# Binder Replacements on a MazF Family Protein, Worked One at a Time

The target is a MazF family transcriptional regulator from Kocuria sp. WN036; the sequence may be one domain of it.

Target sequence: MGGLRLPAEFVRGAVFLADLGGGKRPWIVVSNNHRNRSLDNVAAVKVTTTAKYTSLATVVTLPEGECISGYVRCDSLTMIYKDEFDRHLGGLGRQTMAEVAEGLKAALSLS

Starting antibody Fv, heavy chain (HC) and light chain (LC), each numbered sequentially from its first residue: VH: EVQLQESGPSLVKPSQTLSLTCSVTGDSVTSDIWSWIRKFPGNKLEYMGYIILEGLKAYHPSLKSRISITRDTSKNQYYLQLNSVTTEDTATYYCASLQDGVWGAGTTVTVSS VL: DIVLTQSPATLSVTPGDSVSLSCRASQSVYNFLHWYQQKSHESPRLLIKYAKYLESGIPSRFSGSGSGTDFTLSINSVETEDFGMYFCQQTGGFPYTFGGGTKLEIK

Predicted structure:
Amino acid sequence: MGGLRLPAEFVRGAVFLADLGGGKRPWIVVSNNHRNRSLDNVAAVKVTTTAKYTSLATVVTLPEGECISGYVRCDSLTMIYKDEFDRHLGGLGRQTMAEVAEGLKAALSLS
Amino acid sequence: EVQLQESGPSLVKPSQTLSLTCSVTGDSVTSDIWSWIRKFPGNKLEYMGYIILEGLKAYHPSLKSRISITRDTSKNQYYLQLNSVTTEDTATYYCASLQDGVWGAGTTVTVSS
Amino acid sequence: DIVLTQSPATLSVTPGDSVSLSCRASQSVYNFLHWYQQKSHESPRLLIKYAKYLESGIPSRFSGSGSGTDFTLSINSVETEDFGMYFCQQTGGFPYTFGGGTKLEIK
Repeated sequence: MGGLRLPAEFVRGAVFLADLGGGKRPWIVVSNNHRNRSLDNVAAVKVTTTAKYTSLATVVTLPEGECISGYVRCDSLTMIYKDEFDRHLGGLGRQTMAEVAEGLKAALSLS
Repeated sequence: EVQLQESGPSLVKPSQTLSLTCSVTGDSVTSDIWSWIRKFPGNKLEYMGYIILEGLKAYHPSLKSRISITRDTSKNQYYLQLNSVTTEDTATYYCASLQDGVWGAGTTVTVSS
Repeated sequence: DIVLTQSPATLSVTPGDSVSLSCRASQSVYNFLHWYQQKSHESPRLLIKYAKYLESGIPSRFSGSGSGTDFTLSINSVETEDFGMYFCQQTGGFPYTFGGGTKLEIK
């Protein structure tokens, strides 16, 4: 029973665990909070342990001091239903989320 | 039910390494977010860090140069190491399951010469 | 770090009184605010998670409210077993932080 995760607010920058069929992984909510409050799903990007692609503009290295370590794959943008998340790890800092936003711009060719 | 028990020395000298063990029963040490928390004299609580999944970790920034959290899946235990301790590290140390809000009984460690 | 300020530091009451304990965060933690009780010589006990959700096994006289920066733990009709320390904790930002506590003591 995932009671603690179910009552959580799904806010931009929050880090949750979810298993979408390939094993449990950390995901960062990147959708805006108005949408996050209103709908039953959120847009999120995956955190991985793979250092191989760190030079890509779409990969953000998580700095020390964040609630999770690893690399953010901004090109892994996925719509995830709120009931698929089972644990909350914390929220990323403002500077880190600015870097994620830049990675998303690169992944989606936005200006 | 998940139960946690701390073990280790109650007295450590300044500049030494504090090493504590948390023994976990009722769940696998690989299946949850496993934390170390300490309570200083005067009742101030400090979240030190955690280990999850395949050994992913997060540490309080003020401790990152001195702290290590590790685990041994065969013993179902996880560990705290805190290097270069000073008297300011005197505290009651708790292991805890973040997911379940379950804490061990705590172990008091005094850092004194 | 997100600072949690609890007030009052000490609250002296008679069993049967109703009380409210305050926790204020230095920035929004949304609903990622949790309440613990710690009695002398015991480990902390989780009472309320996510600001207002009562943990299994906790008496219904405990309730939580608030969001963002201002949170309240309420005890309706304090019982003798309720005396002890109460801490708020946030998990909205890292490092996670605790409040300084409120001591609930018998008048």

Every structure and every outcome here is computed, not measured, so real binding may differ.

## LC N31H

We are deciding which candidates to keep. Should the one carrying LC N31H, in CDR-L1, be predicted to bind the target worse than the incumbent, here the starting design?

Result: Yes, it is predicted to bind worse than the incumbent. In the incumbent, the N31 side chain hydrogen-bonds to the backbone of target P7 and E9, and its own backbone makes another bond to E9. H31 still lies against P7 and E9, but all of those hydrogen bonds are gone. The modelled salt bridge from HC D32 to target R87 disappears as well. A likely reason is that the histidine ring cannot replace the bonds of asparagine's small amide. N31 stays.

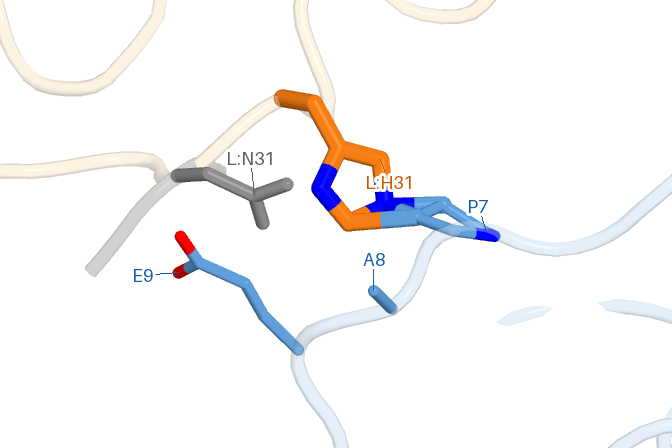
Close-up of LC N31H with target residues P7, A8 and E9; the old side chain is gray, the new one orange and the target blue. Here and below, any dashes link polar atoms that lie close in one sampled model; the text counts only contacts that most of the models share.

## HC L53D

Could HC L53D, in CDR-H2, cost the binder some of its predicted grip on the target?

Result: No, the predicted grip stays about as before. L53 makes nonpolar contact with target L17, K24 and P26. D53 gives that up and forms a salt bridge with target R25 instead. The new charge pairing may roughly offset the lost packing. A tie does not displace the incumbent, so L53 stays.

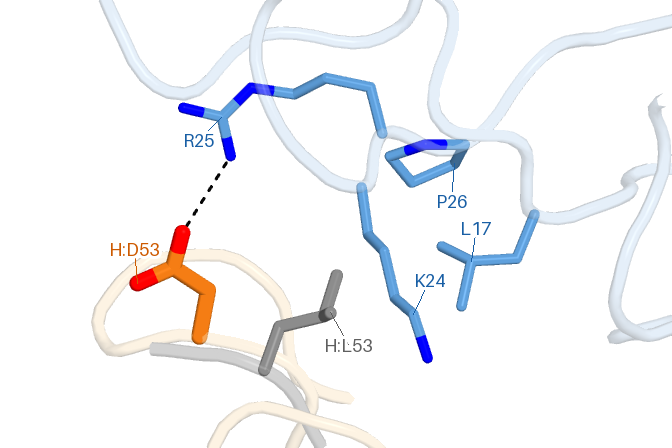
Close-up of HC L53D with target residues L17, K24, R25 and P26.

## HC K57I

Does HC K57I, also in CDR-H2, weaken the predicted interaction between binder and target?

Result: No, the interaction is predicted to tighten. K57 only grazes target S69, whereas I57 hydrogen-bonds to S69 through its backbone. That bond does not come from the isoleucine side chain, so the contacts explain the gain only in part. Nearby, HC E54 now rests against target T49, while a backbone bond from HC S31 to R87 is lost. I57 is carried forward, and this candidate becomes the incumbent.

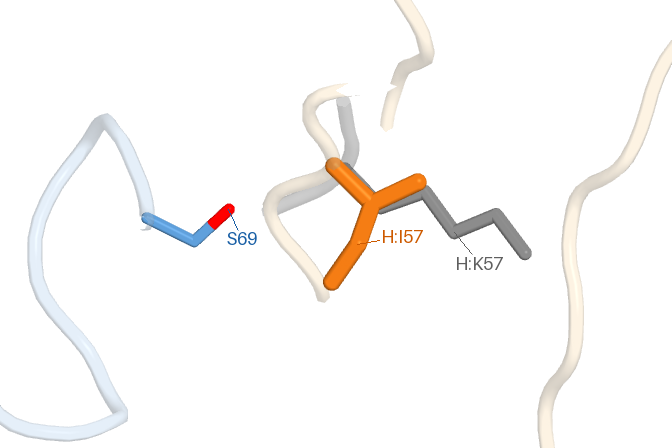
Close-up of HC K57I with target residue S69.

## LC Y50T

Will LC Y50T, in CDR-L2, let the binder engage the target more strongly, as predicted?

Result: No, far less strongly. Y50 lays its ring over target L6, P7 and A8. T50 keeps only a marginal touch on P7. Threonine is probably too small to cover this nonpolar patch. Contacts elsewhere go too, including the HC D32 salt bridge with R87 and the packing of LC N31 on E9. Y50 stays.

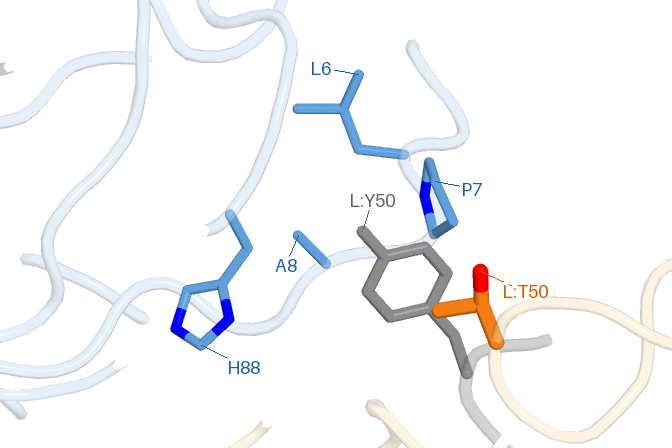
Close-up of LC Y50T with target residues L6, P7, A8 and H88.

## LC F32H

Does LC F32H, in CDR-L1, reduce the binder's predicted affinity for the target?

Result: Yes, predicted affinity seems to fall, and by a large margin. F32 sits against target A8 and H88. For H32 the model cannot settle on a reliable placement, so there are no new contacts to read. Histidine is more polar than phenylalanine, which may suit this spot poorly, but that remains a guess. F32 stays.

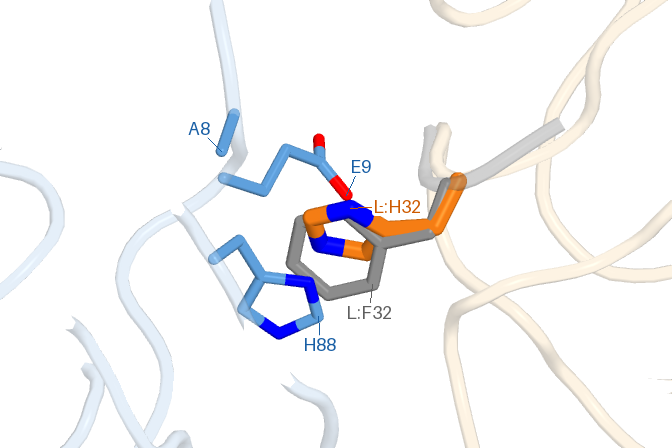
Close-up of LC F32H with target residues A8, E9 and H88.

## LC Y53F

Should the candidate with LC Y53F, in CDR-L2, be predicted to bind the target worse than the incumbent?

Result: No, it is predicted to bind about the same. Y53 and F53 both rest on target P7. The tyrosine hydroxyl has no recorded bond to the target, so its removal plausibly costs little. Y53 stays.

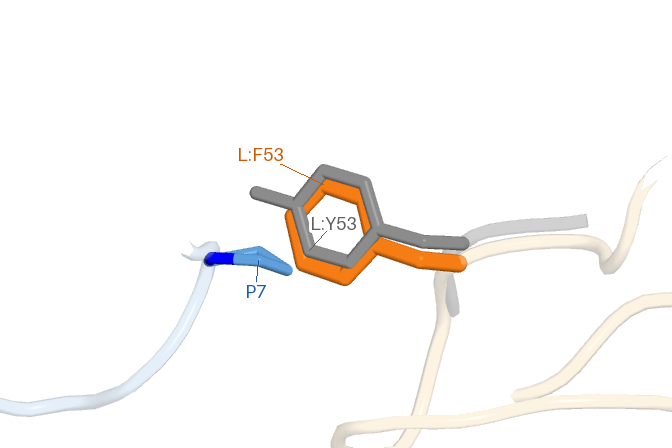
Close-up of LC Y53F with target residue P7.

## LC Y53V

Could LC Y53V, which removes the ring altogether, cost the binder some of its predicted grip?

Result: No, the predicted grip is essentially unchanged. V53 still makes nonpolar contact with target P7. A modest nonpolar side chain appears to be enough here, and the aromatic ring does not seem essential. Y53 stays.

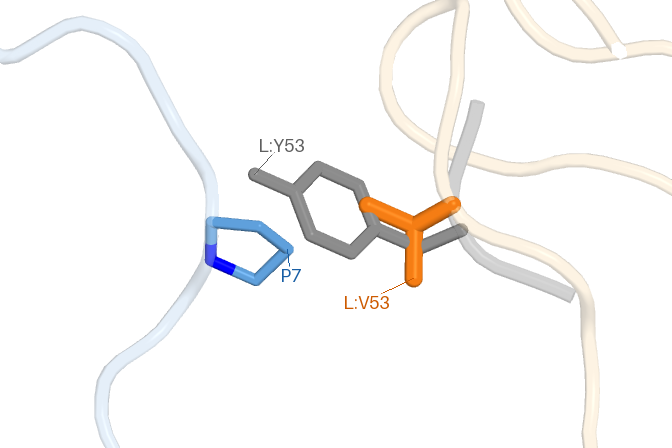
Close-up of LC Y53V with target residue P7.

## LC F32L / LC Y96T

Does the pair LC F32L, in CDR-L1, and LC Y96T, in CDR-L3, weaken the predicted interaction?

Result: Yes, the predicted interaction is far weaker. L32 keeps the contacts F32 had with target A8 and H88. At position 96 the change is starker: Y96 hydrogen-bonds through its side chain to the backbone of target L89 and packs against that residue, while T96 has no lasting contact. The visible losses therefore lie at 96, probably because threonine is too short to reach, but the pair was modelled together and the blame cannot be divided. F32 and Y96 both stay.

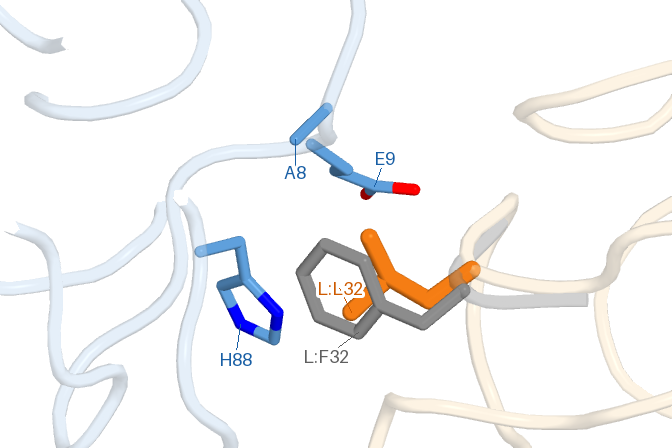
Close-up of LC F32L with target residues A8, E9 and H88.

## LC N31Q

Will LC N31Q, which keeps the amide but lengthens the side chain, let the binder engage the target more strongly, as predicted?

Result: No, less strongly. N31 hydrogen-bonds to the backbone of target P7 and E9 and packs on A8 and E9. Q31 merely brushes all three, without those bonds. The same chemical group on a longer chain seems not to fit as well. The HC D32 salt bridge and the HC Q99 packing, both on R87, are also lost. N31 stays.

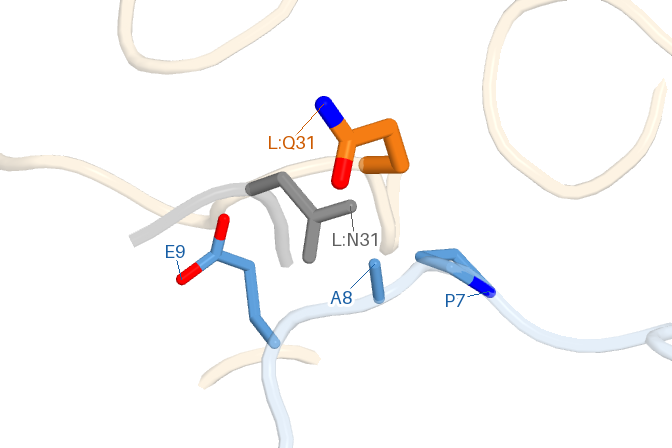
Close-up of LC N31Q with target residues P7, A8 and E9.

## LC F32Y

Does LC F32Y, which adds a hydroxyl to the ring, reduce the binder's predicted affinity for the target?

Result: No, predicted affinity seems to increase. Y32 keeps the contacts with target A8 and H88, adds packing on E9, and forms a side-chain hydrogen bond to the E9 backbone. That extra bond, made without giving up the ring, is the likely reason. It comes despite two small losses in the heavy chain, I52 against I68 and E54 against T49. Y32 is carried forward in the new incumbent.

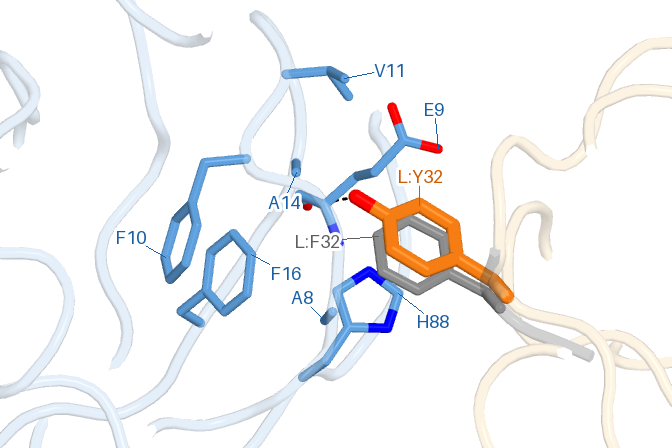
Close-up of LC F32Y with target residues A8, E9, F10, V11, A14, F16 and H88.

## LC G93L

Should the candidate with LC G93L, in CDR-L3, be predicted to bind the target worse than the incumbent?

Result: No, it is predicted to bind about the same. G93 has no stable contact with the target, and L93 adds only glancing ones with target G91, L92 and G93. Such light contact plausibly changes little. G93 stays for now.

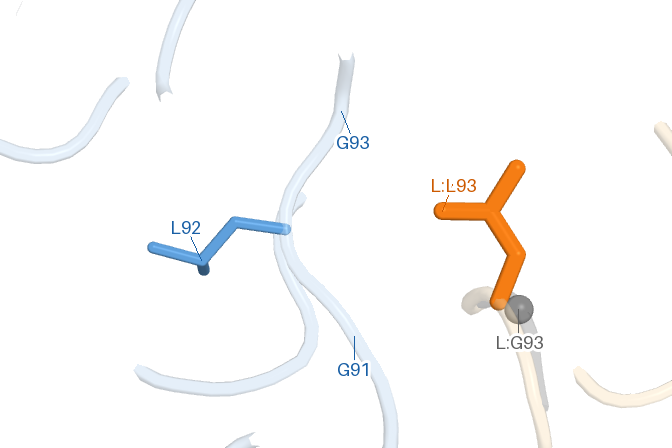
Close-up of LC G93L with target residues G91, L92 and G93.

## HC L56M / LC T91S / LC Y96F

Could this trio, one replacement in CDR-H2 and two in CDR-L3, cost the binder some of its predicted grip?

Result: No, the predicted grip tightens. M56 covers the same target residues as L56: P26, T49 and I68. S91, like T91, makes only slight contact. F96 loses the bond to the L89 backbone and the packing on L89, and settles against target C67. Meanwhile LC Y50 gains a hydrogen bond to H88, and HC Y50 now packs on L89. These gains may compensate for the loss at 96, but nothing here separates the three replacements. All three are carried forward in the new incumbent.

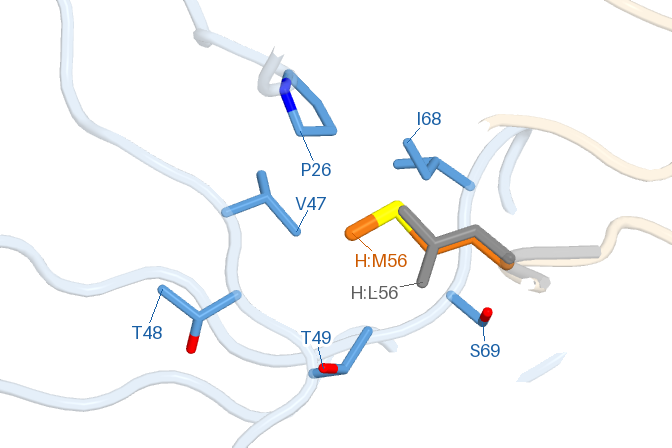
Close-up of HC L56M with target residues P26, V47, T48, T49, I68 and S69.

## HC Y50W / LC G93L

Does HC Y50W, in CDR-H2, together with a second try of LC G93L, weaken the predicted interaction?

Result: No, the interaction is predicted to tighten. W50 keeps the side-chain hydrogen bond to the backbone of target C67 and the packing on L89, and adds packing on C67. L93 again makes only light contact. The larger tryptophan ring may account for the gain, since G93L alone made little difference earlier, but that was on a different incumbent and Y50W was not modelled alone. Both are carried forward in the new incumbent.

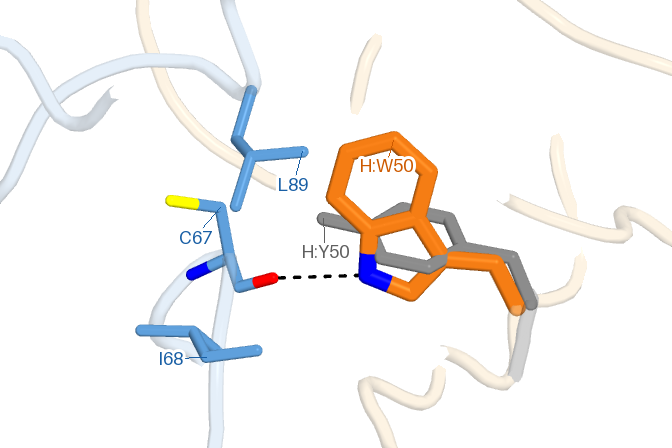
Close-up of HC Y50W with target residues C67, I68 and L89.

## HC D32G / LC Y32F / LC S91T

Will this trio, in CDR-H1, CDR-L1 and CDR-L3, let the binder engage the target more strongly, as predicted?

Result: No, about as strongly. On paper it loses a good deal. G32 cannot form the salt bridge that D32 makes with target R87, and F32 lacks the hydrogen bond from Y32 to the E9 backbone, though it still packs on A8, V11 and H88. T91 touches the target as lightly as S91. The contacts do not explain why the prediction holds steady. D32, Y32 and S91 stay.

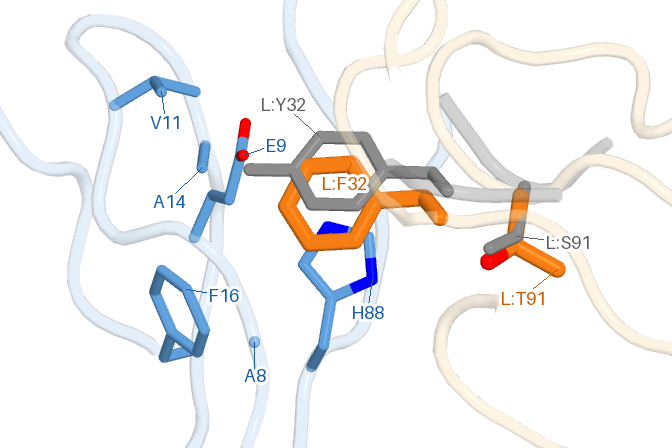
Close-up of LC Y32F and LC S91T with target residues A8, E9, V11, A14, F16 and H88.

## HC L53D / HC M56L / LC F94H

Does this trio, two replacements in CDR-H2 and one in CDR-L3, reduce the binder's predicted affinity?

Result: Yes, predicted affinity seems to drop by a large margin. L53 packs on target K24 and P26, but D53 finds no lasting partner, not even the R25 it paired with earlier. L56 trades contact with T49 for I68, and H94 still packs around E66 and C67. Nearby, HC W50 loses its bond to C67 and its packing on L89, and HC E54 loses its salt bridge with R25. An acid that gives up nonpolar packing without gaining a charge partner is a plausible part of the cause, but the three shares cannot be separated. L53, M56 and F94 stay.

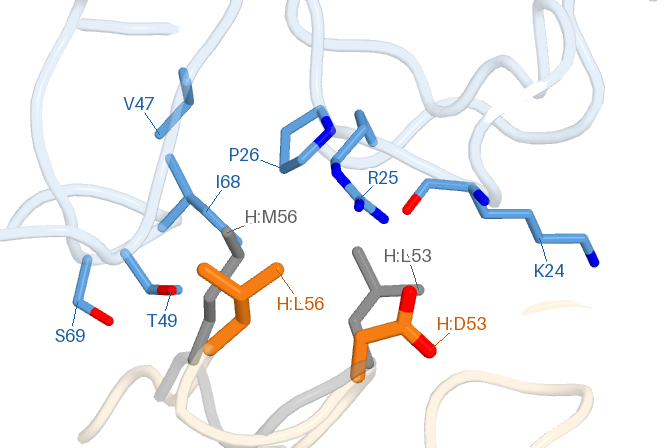
Close-up of HC M56L and HC L53D with target residues K24, R25, P26, V47, T49, I68 and S69.

## The Design That Remains

The overall best is the last incumbent, with HC Y50W, L56M and K57I and LC F32Y, T91S, G93L and Y96F. It is predicted to bind far better than the starting design.

Final sequence: VH: EVQLQESGPSLVKPSQTLSLTCSVTGDSVTSDIWSWIRKFPGNKLEYMGWIILEGMIAYHPSLKSRISITRDTSKNQYYLQLNSVTTEDTATYYCASLQDGVWGAGTTVTVSS VL: DIVLTQSPATLSVTPGDSVSLSCRASQSVYNYLHWYQQKSHESPRLLIKYAKYLESGIPSRFSGSGSGTDFTLSINSVETEDFGMYFCQQSGLFPFTFGGGTKLEIK

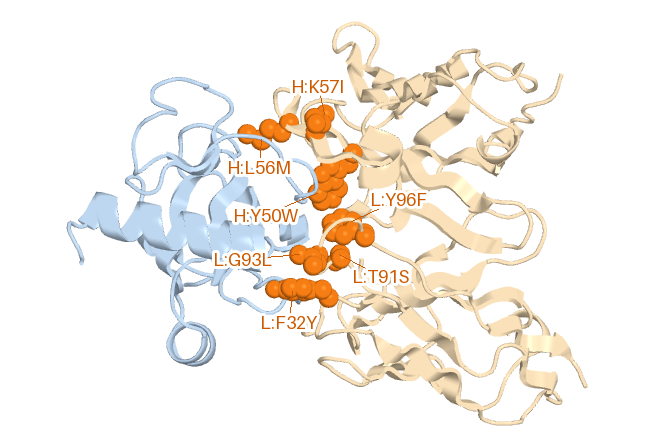
The whole final complex, with the target pale blue, the binder pale orange, and the side chains that differ from the start as orange spheres.

## What This Target Wants from a Binder

The predictions favor a light chain that covers target P7 to E9 closely. At LC 31 they favor asparagine, whose short amide bonds to the backbone there; histidine and glutamine both fare worse. At LC 32 they favor an aromatic ring, with tyrosine ahead of phenylalanine when tested alone, though a later trio containing the reverse change shows no loss. Histidine is best avoided at that position. LC 50 calls for a large ring such as tyrosine, not threonine, while LC 53 tolerates tyrosine, phenylalanine or valine against P7.

Around target C67 and L89, the predictions favor broad aromatic side chains: tryptophan at HC 50, and tyrosine or phenylalanine at LC 96. Threonine at LC 96 looks risky, although it was only seen in a pair. LC 93 appears permissive.

Along target R25, P26 and S69, isoleucine is favored over lysine at HC 57, and methionine is a reasonable choice at HC 56, though never isolated. Leucine is the safer choice at HC 53: aspartate is neutral alone but part of a trio that fares far worse. The salt bridge from HC D32 to R87 looks useful, yet the predictions do not show it to be indispensable.